Our target is a bacterial DUF2795 domain-containing protein, with this sequence: MTSEHDKRTQGAGLQDETVALEHAAERLSDRFPEVPKEEIDQLVEEHYEQYDDAPVRDFVPVLVEHEVRAELDGETGEAE

Our starting binder is an antibody Fv: VH: EVTLKESGPALVKPTQTLTLTCTFSGFSEDDGVQSVGWIRQPPGKALEWLANISGKDRKVYNPSLKNRLTISKDTSKNQVVLTMTNMDPVDTATYYCARVRGGFFAVWGQGTMVTVSS VL: DIQMTQSPSSLSASVGDRVTITCLASEDISNRLAWYQQKPGKAPKLLIYAASTLESGVPSRFSGSGSGTDYTLTISSLQPEDFATYYCQQFKYYPLTFGGGTKVEIK

The two are predicted to dock like this:
Amino acid sequence: MTSEHDKRTQGAGLQDETVALEHAAERLSDRFPEVPKEEIDQLVEEHYEQYDDAPVRDFVPVLVEHEVRAELDGETGEAE
Amino acid sequence: EVTLKESGPALVKPTQTLTLTCTFSGFSEDDGVQSVGWIRQPPGKALEWLANISGKDRKVYNPSLKNRLTISKDTSKNQVVLTMTNMDPVDTATYYCARVRGGFFAVWGQGTMVTVSS
Amino acid sequence: DIQMTQSPSSLSASVGDRVTITCLASEDISNRLAWYQQKPGKAPKLLIYAASTLESGVPSRFSGSGSGTDYTLTISSLQPEDFATYYCQQFKYYPLTFGGGTKVEIK
């Protein structure tokens, strides 16, 4: 956990993305109160890693949030 | 409705490996993607979480026991299997499997009592 | 690890009593809390998840409340079938951990 957070916060220009991802994780946590925070953080990290080489970064946090929401809706959609 | 049933030996000798099987039924097609967890309860004591396996085969273990536990699933048989190595008398407990929903256990099997004794 | 402390460890009550059981987490669990009922010789049964959401089929006399580290299960009017042991469980972080249980007995 700690090393994953350190990885996400250390690159030049990544601090704004890190804050946006933290806010995305908070919104996902509020929407999915039945899901462990640790699982949400892991999913956000996993989807974020898919964009490591993306040249245009402006929408990365928005895309990550959308993808994690879609995955969680699929896992919990039976209950909703 | 989903039902789960644990099966395995009632008696295990110290140092042996315990293998428990959770068989689930009452699902529609593709129910093999269900998340299942294992919990144990020593006689007269509190519940202890052991491991979860998600429908996408993501595995999480109680770190106090992770070197002893292996969880896997066989979707062709609607089964989840837990193995626990190097059993000791302190591992004597009722073992439950349960359907995991999010982070909690929505439906529990009846439990199977495992006694570890010479 | 997040430790869950339940209190009391046991209590005696009469049918019709209001019963309150508390669960204290060692750190904020952001309402990631479930309550279970367990009768002797039986498996636990889910009552409440996400601190206050009642599971389908659970009588409305059961309610959950709290936030942060402090959580409460309330039975508004105890019934004969409610004599059992109750457990809380946090699910914010792994390992998933349970409280020590609260046994509710006939007075």

The site is an acidic patch where a target loop, Phe32 to Pro36, runs into a helix carrying Lys37, Glu38 and Glu39. Light Arg32 hydrogen-bonds to the backbone around that loop, while light residues 91 to 94, in CDR-L3, lie along the loop and the start of the helix. CDR-H3 meets Glu34, and in CDR-H2, heavy Lys56 and heavy Arg58 form salt bridges with Glu71 and Glu39.

I label antibody residues heavy or light, and unlabelled residues are the target's. Numbering is sequential along each chain. All structures and effects here come from computation, not experiment.

We begin with light Y93R, and the modelled complex appears far more stable than the starting one. The tyrosine rested against Lys37 and Glu38, and the arginine keeps only the Glu38 contact. No new salt bridge explains the gain, but a positive charge plausibly suits this acidic surface. This variant becomes the current lead.

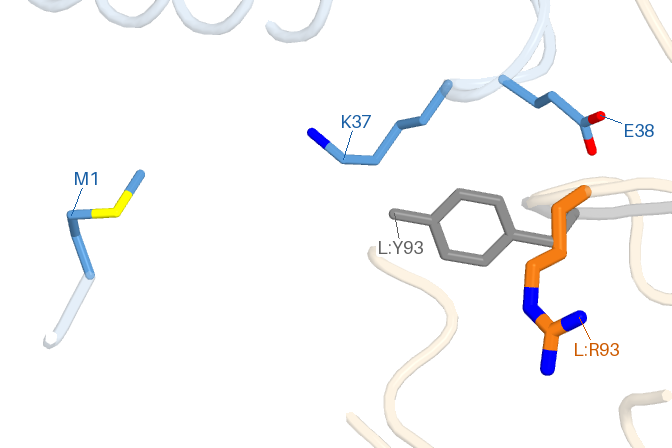
Here is light Y93R near Lys37 and Glu38, with the old side chain gray, the new one orange and target residues blue. Each close-up shows one of several predicted models, with close polar atoms joined by dashes; the text follows the consensus of the predictions, so the two can differ.

Heavy V60R is predicted to leave affinity about where it is. The valine has no lasting contact with the target, whereas the arginine forms salt bridges with Glu38 and Glu39 and a hydrogen bond with Gln42. Attractive new contacts, then, need not bring a net gain. We keep the current lead.

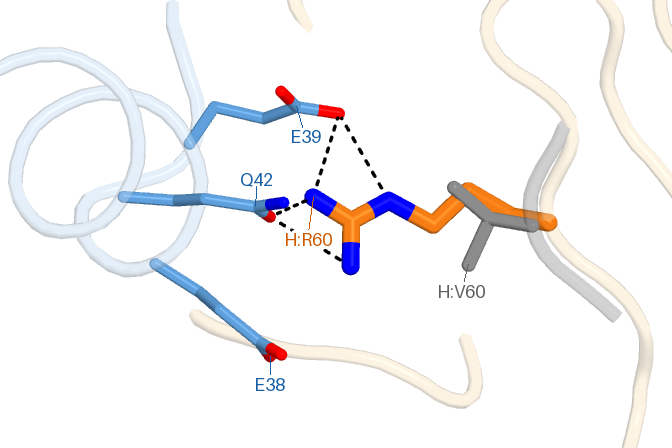
Heavy V60R is shown with Glu38, Glu39 and Gln42.

The computed effect of heavy G102L/light R32V on binding is strongly detrimental. In the current lead, heavy Gly102 grazes Glu34, Val35 and Pro36, and light Arg32 hydrogen-bonds to the backbone of Ser29, Phe32 and Val35. Leucine may crowd the loop, and valine's side chain cannot make those bonds. But the variant has no reliable pose, and we cannot separate the two effects.

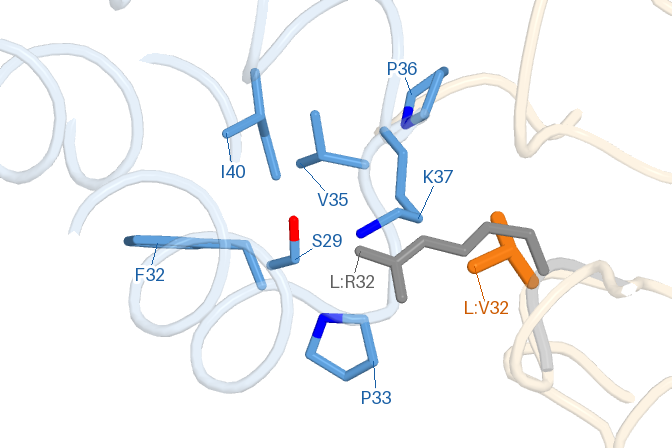
Light R32V is overlaid on the earlier pose, beside Ser29, Phe32 and Val35.

Introduced together, heavy G102L/light Y49W give a predicted affinity that is severely compromised. Light Tyr49, a framework residue, only brushes Glu34. Both substitutions add bulk beside the target loop, so crowding is possible, though the variant cannot be placed with confidence. Heavy G102L again has a companion, so we cannot blame it alone.

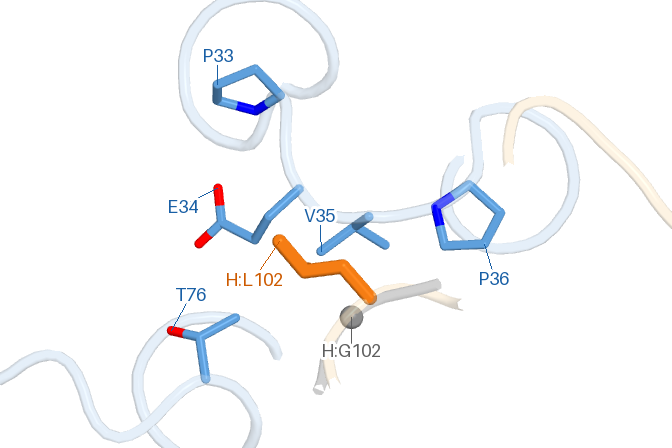
Heavy G102L is laid onto the earlier pose, near Glu34, Val35 and Pro36.

Next is light K92D, which is predicted to bind far less well than the current lead. The lysine lies against Lys37, and its backbone hydrogen-bonds to the backbone of Lys37 and Glu38. Aspartate could in principle keep those bonds, though it reverses the charge facing an acidic target. Without a dependable pose the cause stays open, and the current lead stands.

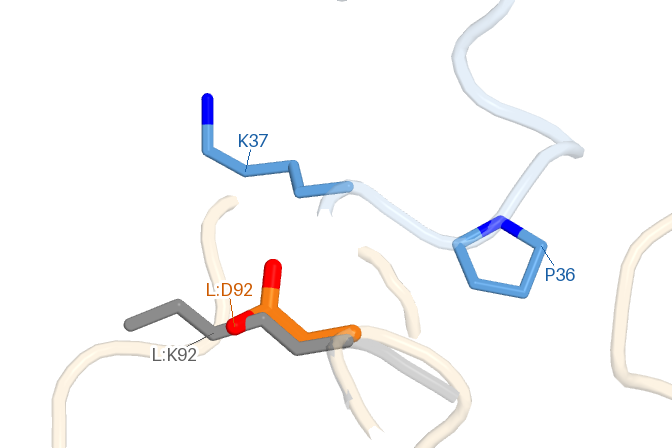
Light K92D is superimposed on the earlier pose, with Pro36 and Lys37.

Carrying light R93K, the modelled complex appears about as stable as the current lead. Lysine rests against Glu38 just as arginine does, which suggests that a long, positive side chain matters more here than arginine's particular shape. The arginine stays.

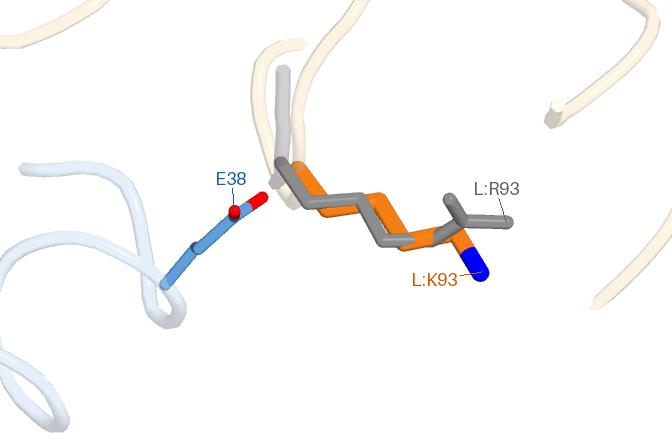
Light R93K appears beside Glu38.

Light K92Q/Y94N is predicted to reduce affinity. The glutamine keeps the lysine's backbone bonds and its contact with Lys37. The asparagine keeps the backbone hydrogen bond to Glu38 but loses the tyrosine's packing and hydrogen bond with Glu39, while light Arg32 gains a hydrogen bond to Ser29. The loss at Glu39 may matter, but so may the missing lysine charge.

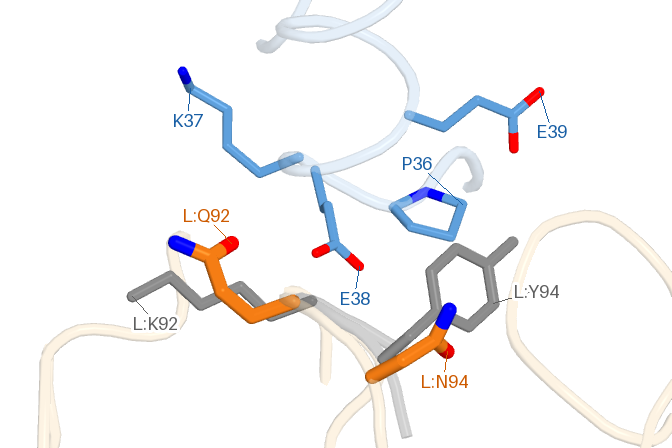
Light K92Q/Y94N is drawn with Pro36, Lys37, Glu38 and Glu39.

For heavy V100T/light K92Q, the predicted effect on binding is very unfavorable. Heavy Val100 makes no persistent target contact, and the glutamine preserved the local contacts in the previous round's pairing. Here we have no trustworthy pose, so the contacts do not explain the drop.

I have that pair one place early: just before it comes light R32H/S52D, for which expected affinity is also badly compromised. Histidine is probably too short to reproduce arginine's hydrogen bonds to the target backbone. Light Ser52 has no regular contact, but aspartate there adds negative charge. That variant also lacks a reliable pose, and either substitution could contribute.

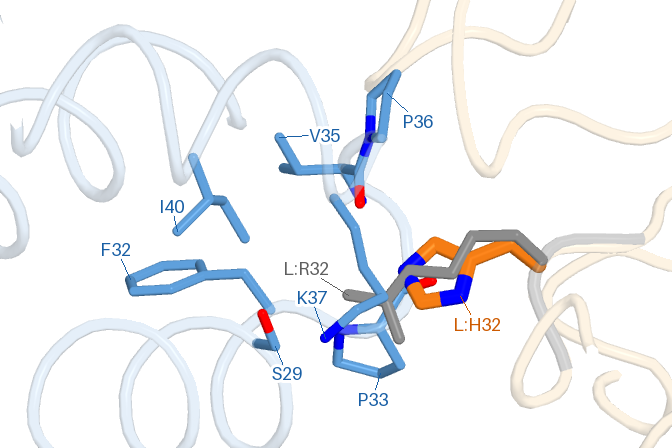
Light R32H is overlaid on the earlier pose, near Ser29, Phe32, Pro33 and Val35.

Returning to heavy V100T/light K92Q and its large predicted loss, a polar threonine might disturb the base of CDR-H3, while glutamine removes a positive charge. Neither idea is isolated by this round, and the current lead still carries only light Y93R.

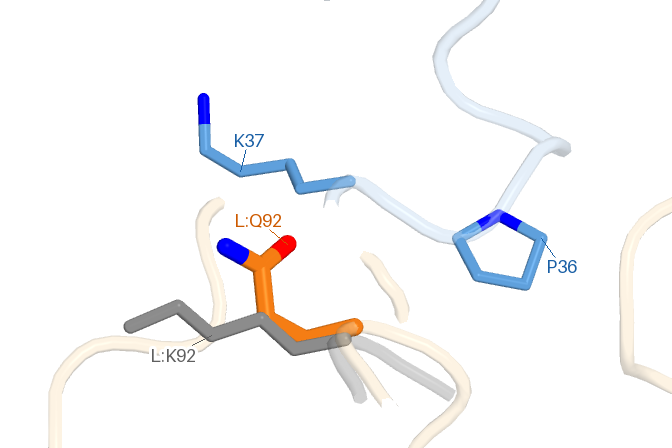
Light K92Q is laid onto the earlier pose, beside Pro36 and Lys37.

Now take heavy R58G, which falls far short of the current lead in predicted binding. The arginine forms a salt bridge with Glu39 and a hydrogen bond with Gln42, and glycine loses both. Meanwhile, light Arg32 trades packing against Ser29 for a hydrogen bond. This single substitution suggests that a long, positive side chain reaching the helix is valuable.

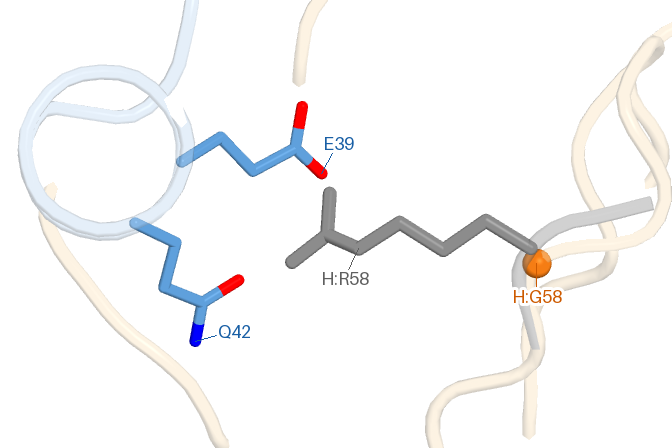
Heavy R58G is shown with Glu39 and Gln42.

With light F91E/K92F, the modelled complex appears far less stable. Light Phe91 sits against Glu34, Val35 and Pro36, so glutamate replaces an aromatic surface with a charge that Glu34 may repel. Next door, a bulky ring replaces the lysine that lay along Lys37. No convincing pose emerges, and we cannot apportion the loss.

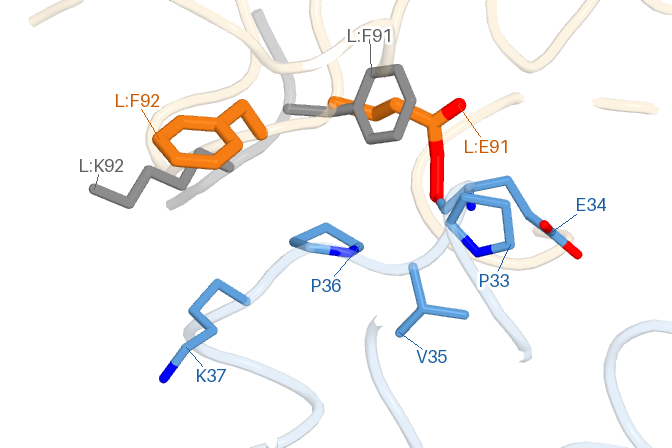
Light F91E/K92F appears with the target stretch from Pro33 to Lys37.

Light Y94E is predicted to reduce affinity sharply. The backbone hydrogen bond to Glu38 survives, but the tyrosine's contacts with Glu39 disappear, and the new carboxylate lies close to Glu38. The pose shifts, and light Arg32 no longer rests against Ser29. Repulsion together with lost packing is a likely explanation.

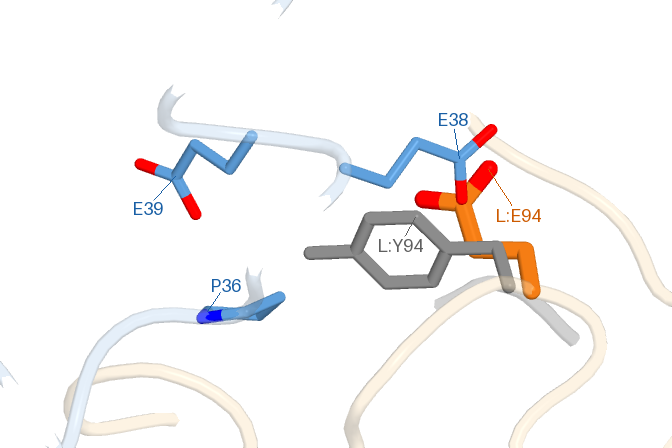
Light Y94E is drawn beside Pro36, Glu38 and Glu39.

The computed effect of heavy K56L on binding is detrimental. In the current lead this lysine only skims Glu75, and leucine makes no lasting contact. So little direct contact is lost that the cost may come from longer-range attraction to the nearby glutamates.

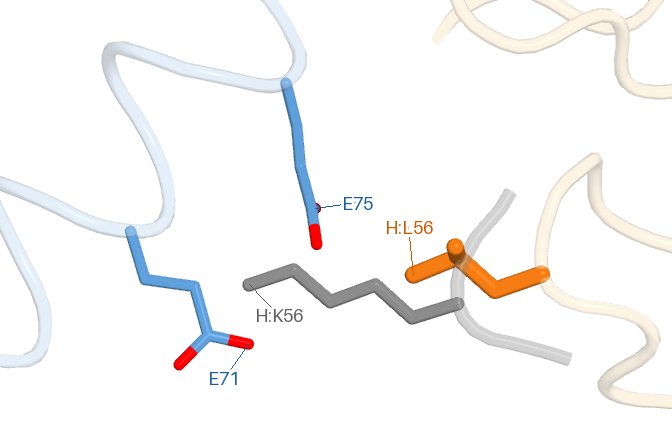
Heavy K56L is shown with Glu71 and Glu75.

Introduced together, heavy V60R/light K92D give an improved predicted affinity. Where valine had no steady partner, heavy Arg60 forms a salt bridge with Glu39 and a hydrogen bond with Gln42. Light Asp92 keeps the backbone bonds to Lys37 and Glu38 but gives up the packing against Lys37, and light Arg32 gains a hydrogen bond to Ser29.

Recall that, separately, the arginine was about neutral and the aspartate strongly unfavorable. Perhaps the added positive charge offsets the negative one, although the contacts do not settle this. We carry both forward in the current lead.

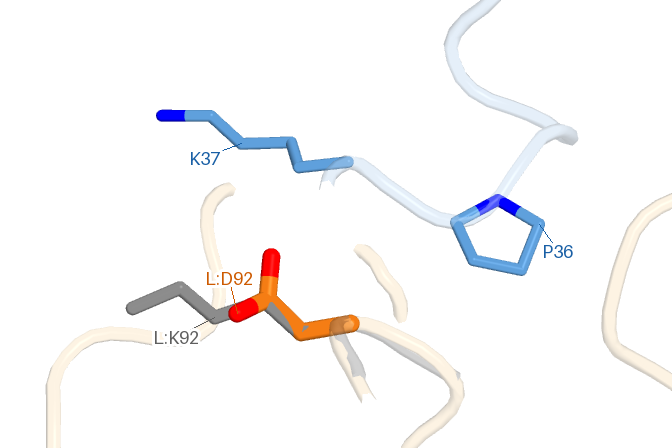
Light K92D appears beside Pro36 and Lys37.

Next comes heavy F104M/light R32S, which greatly underperforms the current lead in predicted binding. Heavy Phe104 presses against Glu34, and light Arg32 hydrogen-bonds to Ser29, Phe32 and Val35 while touching Pro33 and Lys37. Methionine lacks the flat ring and serine lacks the reach. Either could matter, and the variant's pose is uncertain.

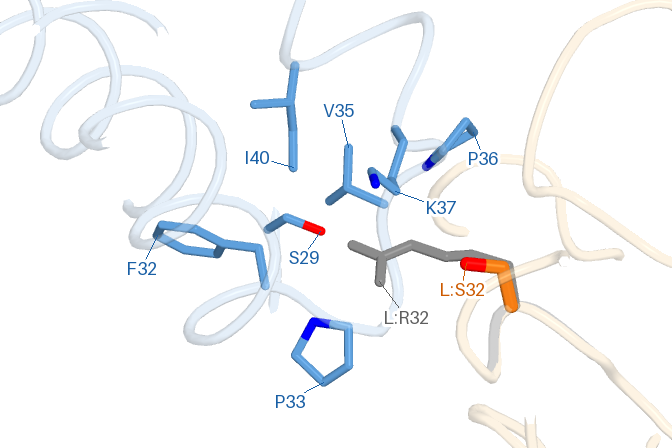
Light R32S is superimposed on the earlier pose, with Ser29, Phe32, Pro33, Val35 and Lys37.

Carrying heavy K56G/R58E, the modelled complex appears far less stable. In the current lead, heavy Lys56 forms salt bridges with Glu71 and Glu75, and heavy Arg58 now pairs with Glu46. Removing one charge and reversing the other plausibly turns attraction into repulsion, though there is no reliable pose to confirm it.

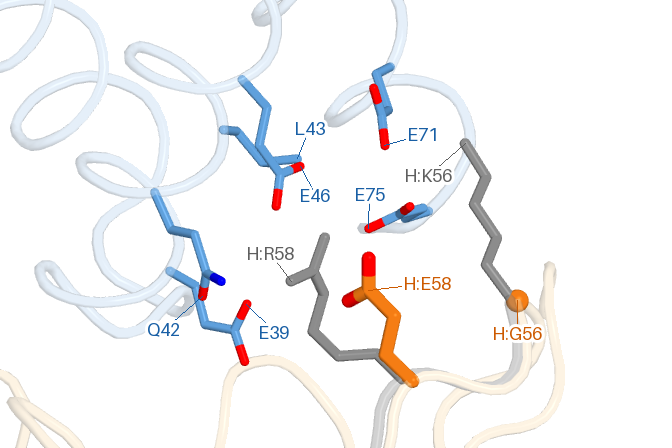
Heavy K56G/R58E is overlaid on the earlier pose, near Glu46, Glu71 and Glu75.

The best design overall therefore carries heavy V60R and light K92D/Y93R. It is predicted to bind far better than the start, with moderate confidence in the modelled interface.

Here is its sequence: VH: EVTLKESGPALVKPTQTLTLTCTFSGFSEDDGVQSVGWIRQPPGKALEWLANISGKDRKRYNPSLKNRLTISKDTSKNQVVLTMTNMDPVDTATYYCARVRGGFFAVWGQGTMVTVSS VL: DIQMTQSPSSLSASVGDRVTITCLASEDISNRLAWYQQKPGKAPKLLIYAASTLESGVPSRFSGSGSGTDYTLTISSLQPEDFATYYCQQFDRYPLTFGGGTKVEIK

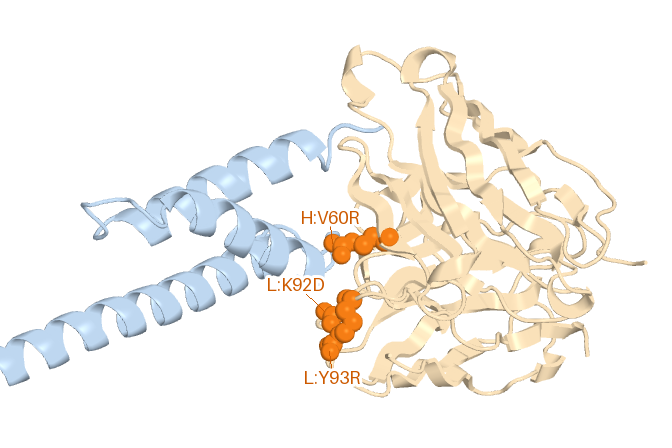
The whole complex has the target in pale blue, the binder in pale orange, and the side chains of heavy V60R and light K92D/Y93R as orange spheres.

So what does this target want? The predictions favor long, positive side chains facing its glutamates: heavy Lys56 at Glu71 and Glu75, heavy Arg58 along the helix, and arginine or lysine at light 93, against Glu38. In the final model, heavy Arg60 also pairs with Glu39, and heavy Arg101, which was never varied, with Glu80.

They also favor keeping light Tyr94 against Glu38 and Glu39. Around the loop, the models rely on light Arg32 for hydrogen bonds, on the rings of light Phe91 and heavy Phe104 against Glu34, and on backbone bonds from heavy Gly103 and light 92. That arginine and those rings were changed only in pairs, so their individual importance is inferred.

The predictions argue against stripping positive charge from CDR-H2, placing an acid at light 94 and, more tentatively, adding bulk beside the target loop. Aspartate at light 92 is favored only alongside heavy Arg60, so judge a substitution in the company it will keep.